Researcher: The target is a nucleotidyl transferase of the AbiEii/AbiGii toxin family, from Pseudomonadota.

Target sequence: MSSNFALKIHALLCRPYLKGRDWYDFNWYVKHRVQPNLPHLQAALLQLGPWKNERITVDMDWLRHAMMEKIASVDWNEAAMDVERFLKPAEQQSLRLWRERFFESKVESLMRRG

Starting minibinder: MSEAEESFPGLAKLSPKEREKFRRVLRAFQKKYGYGVATERKARRFFRKNLPESMFEKVMAGQ

Predicted complex (target, then binder):
């Protein structure tokens, strides 16, 4: 699961548009206390995305900053509406929590367990 | 190939001229909305408006 989580983090950081499902799945991984495979994430970031030709070292501190910057850039009402129609009714209730502070707290939870 | 193009596996189905048209449309999309910020719904609307339908279908395949 750690490599699948790294792939999900790569998608939410590097996809050229926002896919609300990426963030829904991120919540699932954090809830289930999965730690991302950071060497795989680093390799993916250097191959594809805005960091491709950059010299980065991906540790938990780097990841925290990258995620917080991404979270600040997102219109969370729009993101929730984007994924809502693909979710079962029970799953849709969690979308009411979607806001910047909610995802910031999920990142902090990820950092405490890492 | 740009990192954005690798995020669209359906580009393998496009001719070189079609790929160049998509690159221009993608750059315009990112100039208008920024990188990674616009939702999939906005992205689909923009690409449908700016690409022939057959190209749109290929571009969005596998998304």
């Amino acid at each position: 699961m750690s490599s699948n989580f790294a792939l999900k983090i790569h998608a939410l950081l590097c996809r050229p548009y926002l896919k609300g499902r990426d963030w829904y799945d991120f919540n699932w991984y954090v809830k289930h206390r999965v730690q991302p495979n950071l060497p795989h994430l680093q390799a993916a970031l250097l191959q594809l995305g805005p960091w491709k030709n950059e010299r980065i070292t991906v540790d938990m501190d780097w990841l925290r900053h990258a995620m917080m910057e991404k979270i600040a850039s997102v219109d969370w009402n729009e993101a929730a509406m984007d994924v809502e129609r693909f979710l079962k009714p029970a799953e849709q209730q969690s979308l009411r929590l979607w806001r910047e502070r909610f995802f910031e707290s999920k990142v902090e939870s990820l950092m405490r367990r890492g | 190939m740009s990192e954005a193009e690798e995020s669209f596996p359906g580009l393998a189905k496009l001719s070189p001229k079609e790929r160049e048209k998509f690159r221009r449309v993608l750059r315009a999309f990112q100039k208008k909305y920024g990188y990674g910020v616009a939702t999939e719904r906005k992205a689909r609307r923009f690409f449908r408006k700016n690409l022939p339908e057959s190209m749109f279908e290929k571009v969005m395949a596998g998304q």

Modeller: Every structure and effect described here comes from computational prediction, not from measurement.

Researcher: The first mutant is E6K. In the binder's first helix, E6 rests against target L48. What happens?

Modeller: Predicted binding is weaker. K6 finds no lasting partner, and binder E40 loses its backbone hydrogen bond to target D82. Giving up the L48 contact may loosen the fit. The starting design remains the current lead.

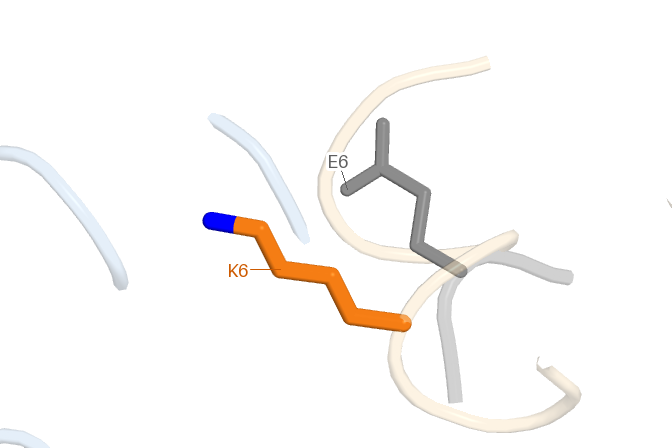
E6K, with the old binder laid onto the new pose; close-ups show old side chains gray, new ones orange and target residues blue, though none is near enough here. Each close-up shows one of several predicted models, with close polar atoms joined by dashes; the text goes by what most predictions agree on, which may be fewer bonds.

Researcher: What about E40D, in helix 4? E40 touches target Y17, pairs backbones with L18 and forms a salt bridge with K19. It also hydrogen-bonds to D82 through its backbone, despite their like charges.

Modeller: Predicted binding is much weaker, and the model cannot place the binder reliably. Aspartate keeps the charge but is one carbon shorter, so reach probably matters here.

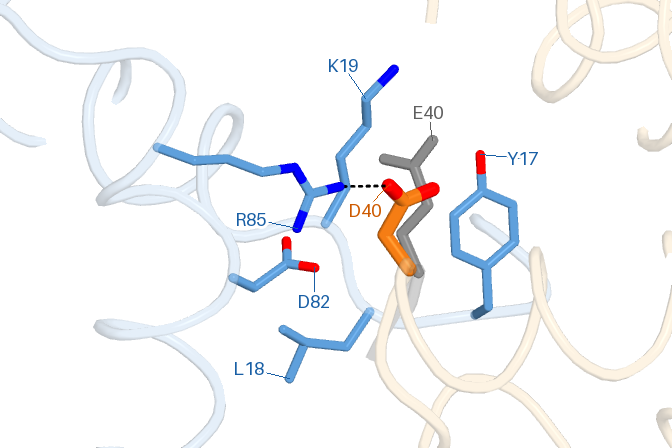
E40D with target Y17, L18, K19, D82 and R85.

Researcher: And F8S? F8, in the loop after helix 1, lies against target P16 and Y17.

Modeller: This mutant is predicted to bind far more weakly, with no dependable docking. A small, polar serine presumably cannot replace the nonpolar surface that phenylalanine offers those rings.

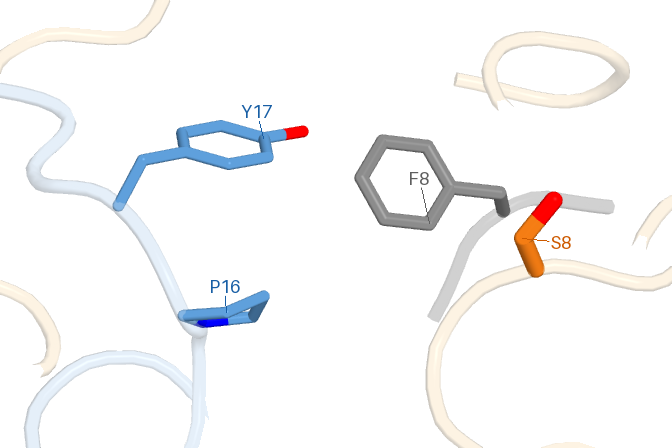
F8S with target P16 and Y17.

Researcher: Next are G36D and T39I, in the loop before helix 4. The backbone of G36 hydrogen-bonds to target P16 and K70, while T39 touches E78 and D82.

Modeller: The pair greatly weakens predicted binding and leaves the pose uncertain. Aspartate may crowd a spot that suits glycine, or isoleucine may sit poorly beside acidic residues. Either could be responsible.

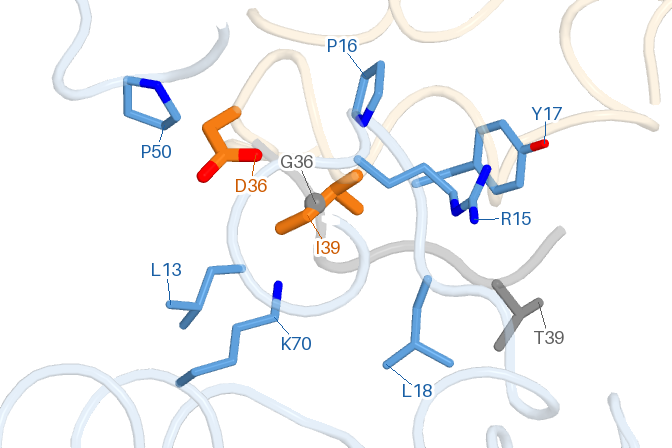
G36D and T39I laid onto the earlier pose, with target residues including P16, L18 and K70.

Researcher: Suppose E3K is combined with E40R. E3, in helix 1, touches target L48, and E40 still lies by Y17, L18, K19 and D82.

Modeller: Predicted binding is stronger, making this the current lead. The pose shifts: K3 lies along target H40, A43 and A44, and binder residues 2 to 4 hydrogen-bond to Q47. Binder F8 leaves P16 and Y17, and binder F29 also leaves Y17. R40 keeps the Y17 contact and forms a salt bridge with D82. Turning repulsion into attraction plausibly helps, but neither substitution can be credited alone.

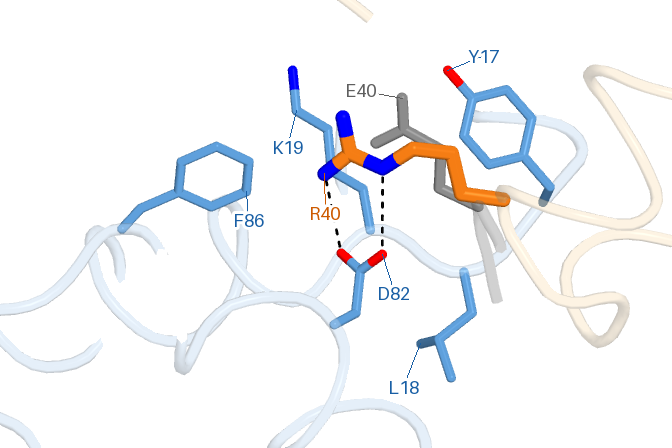
E40R with target Y17, L18, K19, D82 and F86.

Researcher: How does S7Q with M60E fare? Binder S7 now hydrogen-bonds to target H10 and the backbone of L7, and M60, in helix 5, leans on target Y17.

Modeller: Much weaker binding is predicted, without a trustworthy pose. Glutamine may be too long for serine's niche, and glutamate puts charge where methionine offered a nonpolar contact. The current lead stands.

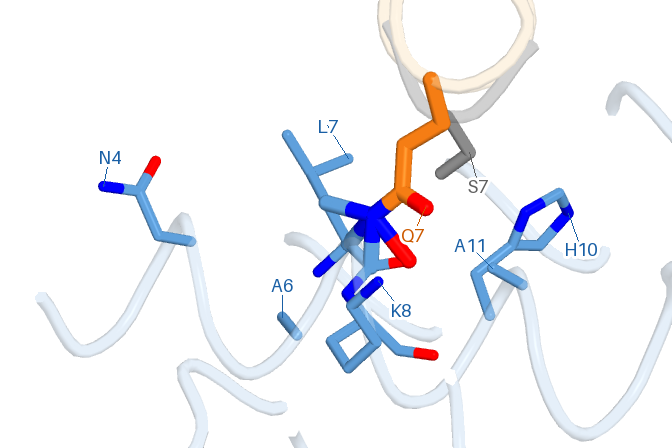
S7Q with target residues including L7, H10 and A11.

Researcher: What does E6Q do? In the current lead, E6 touches target L7.

Modeller: It strengthens predicted binding and is carried forward. Q6 touches the same leucine, so the contacts don't explain the gain. A neutral amide may be easier than a charged group to hold beside a hydrocarbon side chain.

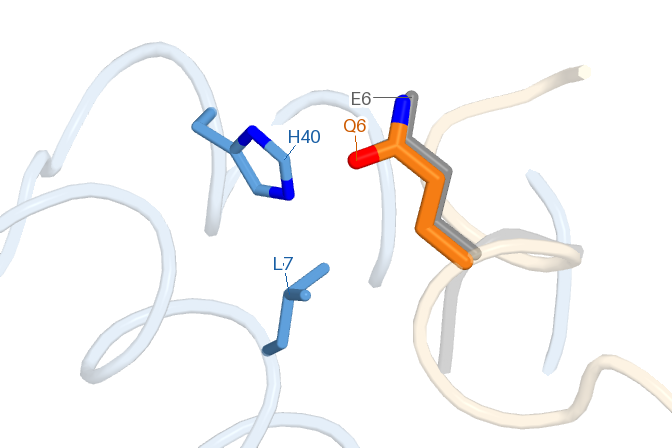
E6Q with target L7 and H40.

Researcher: And S7T alone, replacing the serine that bonds to target H10 and the L7 backbone?

Modeller: Predicted binding is essentially unchanged, so the current lead keeps serine. T7 retains the H10 bond and reaches target A11, but loses the bond to L7. Binder F8 slips off target C14, and R40 approaches the like-charged K19. Gains and losses may cancel.

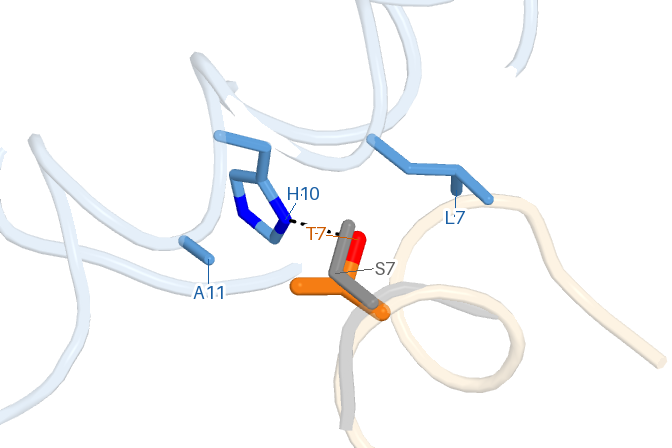
S7T with target L7, H10 and A11.

Researcher: Now K3E with F8E. K3 contacts target H40, A43, A44 and Q47, and F8 nestles among target H10, A11, C14, R15 and L48.

Modeller: Predicted binding becomes far weaker, and no convincing complex emerges. Burying a carboxylate in phenylalanine's largely nonpolar site is probably costly, though reversing the charge at position 3 could contribute.

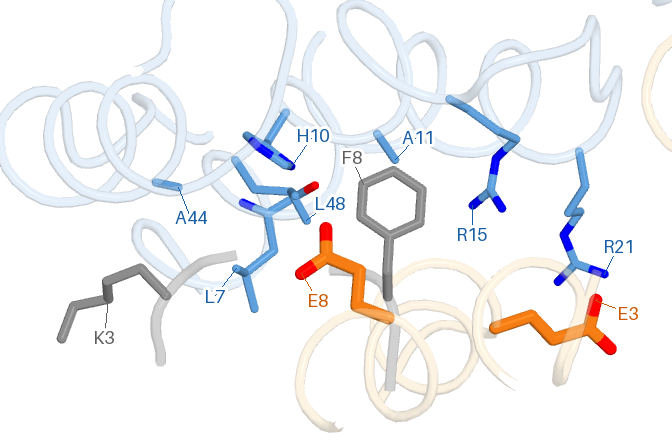
F8E and K3E with target residues including H10, A11, R15, A44 and L48.

Researcher: What about S7R and T39S? S7 bonds to target L7 and H10, and T39 touches target E78.

Modeller: Together they give much weaker predicted binding and an unresolved pose. Position 7 accepts threonine but may lack room for arginine. The loss of a methyl group at position 39 cannot be judged separately.

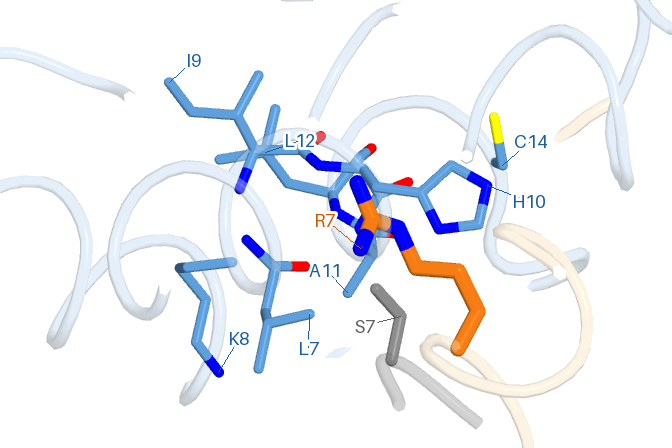
S7R laid onto the earlier pose, with target residues including L7, H10 and A11.

Researcher: Take Y35I with Q63R. Loop residue Y35 hydrogen-bonds to the backbone of target C14 and sits against C14 and P50. Q63, at the binder's C-terminus, hydrogen-bonds to target R15.

Modeller: The prediction is far weaker binding, with the binder's placement in doubt. Isoleucine lacks tyrosine's ring and hydroxyl, and R63 would bring positive charge toward R15. Both are plausible causes.

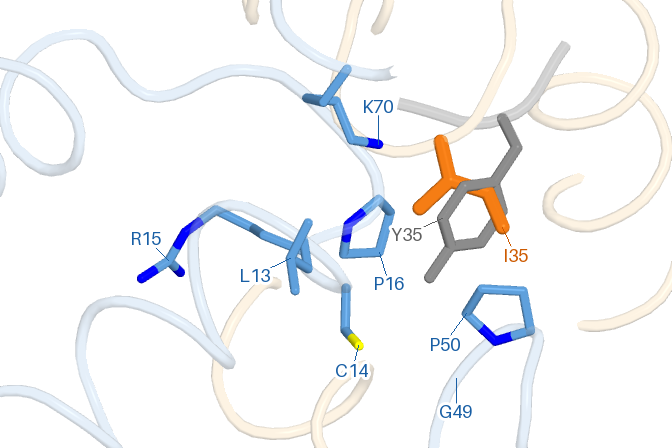
Y35I with target residues including C14, R15, P16 and P50.

Researcher: And F8W with G36R? F8 occupies the site between target H10 and L48, while G36 makes backbone bonds to P16 and K70.

Modeller: Predicted binding is much weaker, with no settled arrangement. Tryptophan may overfill the site despite being aromatic. Arginine could also crowd the loop or repel target K70.

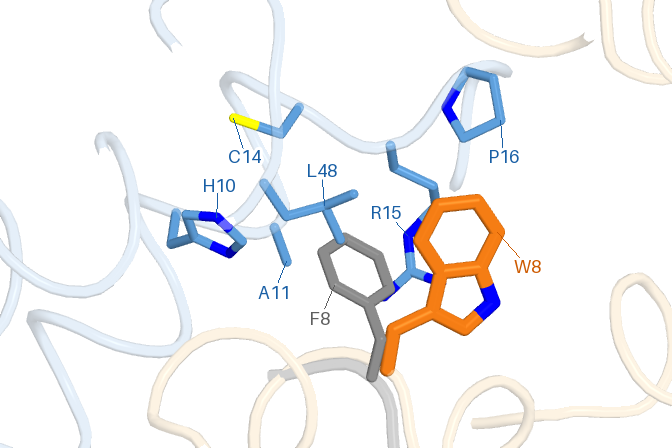
F8W with target H10, A11, C14, R15, P16 and L48.

Researcher: How about Y35D and M60I? The tyrosine contacts target C14 and P50, and the methionine contacts Y17.

Modeller: Binding is predicted to be far weaker, and the docking is unreliable. Aspartate probably cannot span tyrosine's contacts, while branched isoleucine may fit less well than flexible methionine. Their separate effects are unknown.

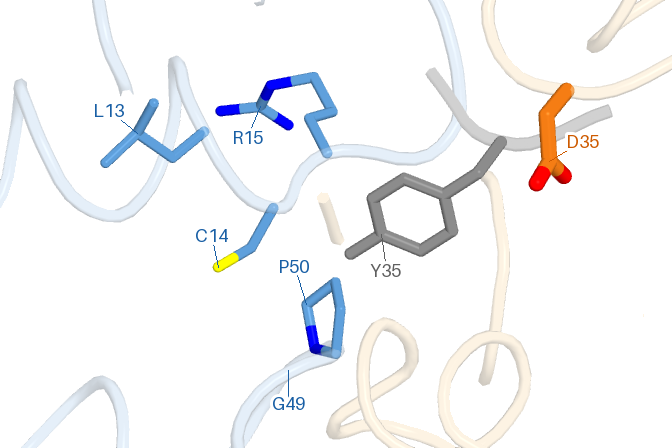
Y35D with target L13, C14, R15, G49 and P50.

Researcher: Now S7T is paired with L26I. S7 bonds to target L7 and H10, and L26, in helix 3, touches target P16.

Modeller: Predicted binding is stronger, and both substitutions join the current lead. T7 again contacts H10 and A11, and I26 stays on P16. Binder F47 gains target Y17, binder A4 shifts its packing from Q47 to L48, and F8 loses A11 and C14. Since S7T alone made no difference, L26I appears to matter, by itself or with threonine, perhaps by adjusting how the helices sit.

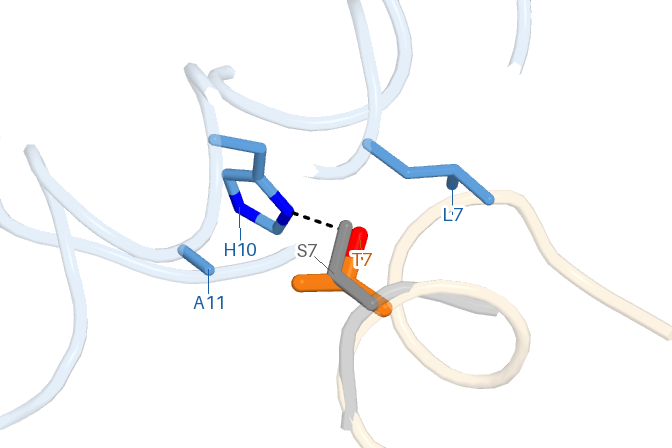
S7T with target L7, H10 and A11.

Researcher: What follows from R23K with Q63L? R23, in helix 3, is near the like-charged target K52, and Q63 bonds to target R15.

Modeller: Predicted binding is much weaker. K23 has no persistent contact, and L63 trades R15 for target P16 and Y17. Meanwhile, binder M60 and F47 both lose Y17, with F47 moving to P16. The new terminus may displace more useful contacts, although R23K could share the blame.

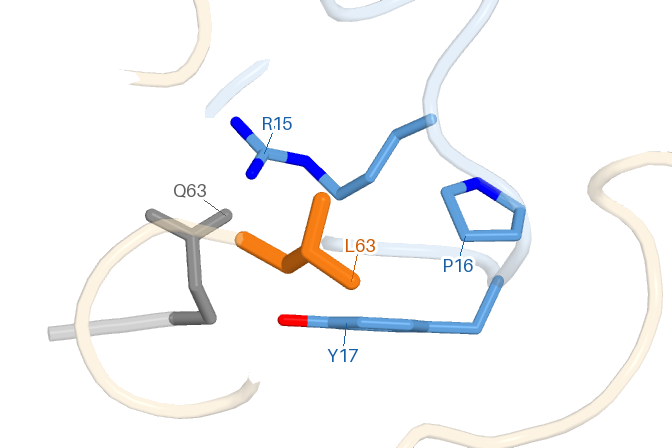
Q63L with target R15, P16 and Y17, the old binder laid onto the new pose.

Researcher: Consider A38P and G62N. Loop residue A38 pairs backbones with target L18, and G62, near the C-terminus, just grazes target K19.

Modeller: Weaker binding is predicted, so neither is kept. P38 preserves the L18 bond, and N62 has no regular partner. Binder V37 gains target Y17, L18 and V74, but Y35 loses C14 and P50. Proline may reshape the loop at the tyrosine's expense, though its effect isn't isolated.

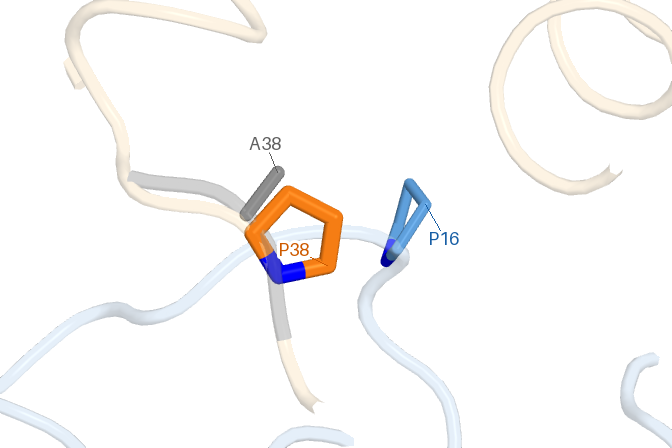
A38P with target P16.

Researcher: And I26V, shortening the binder side chain that touches target P16?

Modeller: Predicted binding holds about level, and the current lead keeps isoleucine. Valine still reaches P16, which suggests the extra carbon is dispensable. Both residues branch close to the backbone, unlike leucine, and that shape may be what suits this position.

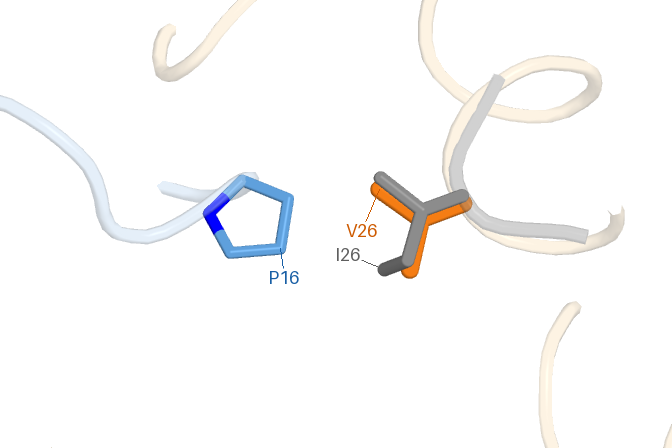
I26V with target P16.

Researcher: What about Q6L with Y35P? Q6 touches target L7, and Y35 holds C14 and P50.

Modeller: This mutant has much weaker predicted binding. L6 still meets L7, but P35 only brushes target K70. Binder F8 moves from H10 to P16, F47 loses Y17, and A4 loses its bond to Q47. Losing the tyrosine anchor is a likely cause, though Q6L may contribute.

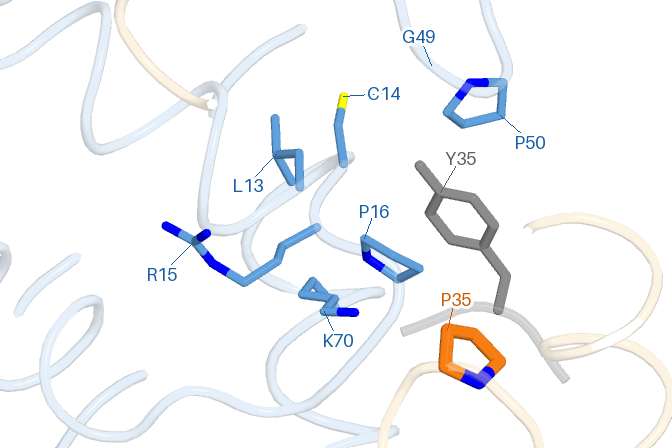
Y35P with target residues including C14, P16, P50 and K70.

Researcher: And Y35F with A38Q? Y35 bonds to the backbone of target C14 and touches P50, while A38 pairs backbones with L18.

Modeller: Predicted binding is far weaker. F35 merely skims target R15, P16, K70 and S73, and Q38 skims P16, Y17 and L18. Both original hydrogen bonds disappear, as does binder G36's bond to K70. The missing hydroxyl, the larger residue at 38, or both may unseat the loop.

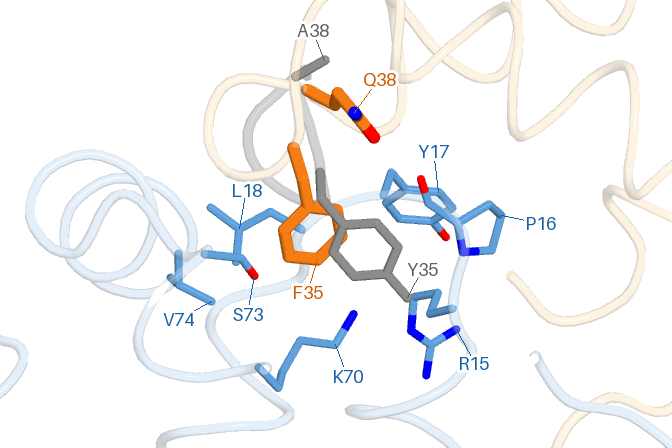
Y35F and A38Q with target residues including P16, L18, K70 and S73, the old binder laid onto the new pose.

Researcher: Which design is best overall?

Modeller: The current lead, carrying E3K, E6Q, S7T, L26I and E40R. Its predicted binding is much stronger than the starting design's, and its interface is modelled with confidence.

Final sequence: MSKAEQTFPGLAKLSPKEREKFRRVIRAFQKKYGYGVATRRKARRFFRKNLPESMFEKVMAGQ

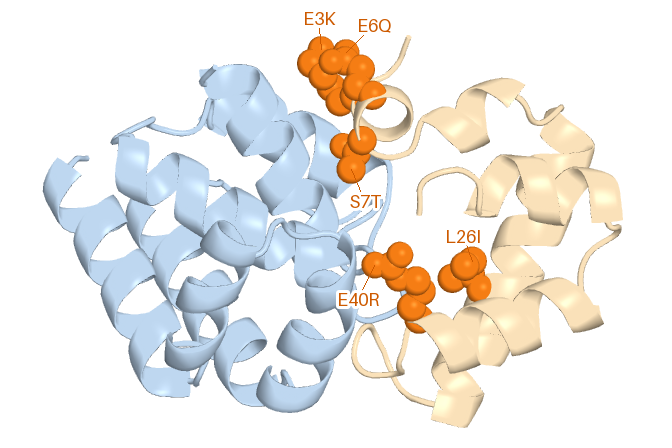
The final complex, with the target pale blue, the binder pale orange and side chains that differ from the start as orange spheres.

Researcher: So what does this target want from a binder?

Modeller: The predictions favor a close fit around the target's stretch from C14 to K19. Binder Y35 supplies a ring and a hydrogen bond to C14, while G36 and A38 pair backbones with P16 and L18. Every mutant altering those positions has weaker predicted binding, although each carries a second substitution. Target Y17 is met by binder R40, A43, F47 and M60, and target P16 by isoleucine or valine at position 26. Position 40 favors a long side chain, with arginine reaching target D82, and Q63 offers a polar partner for target R15.

At the binder's N-terminal end, the predictions favor lysine at 3 along the target helix from H40 to Q47, neutral glutamine at 6 beside target L7, a small hydroxyl-bearing residue at 7 for H10, and phenylalanine at 8 between H10, R15 and L48.

The clearest things to avoid, each seen alone in the starting design, are serine at 8, aspartate at 40 and lysine at 6. Paired substitutions also caution against long side chains at 7, charge or extra bulk at 8 and 36, replacing Y35, and changes that pull F47 and M60 away from target Y17.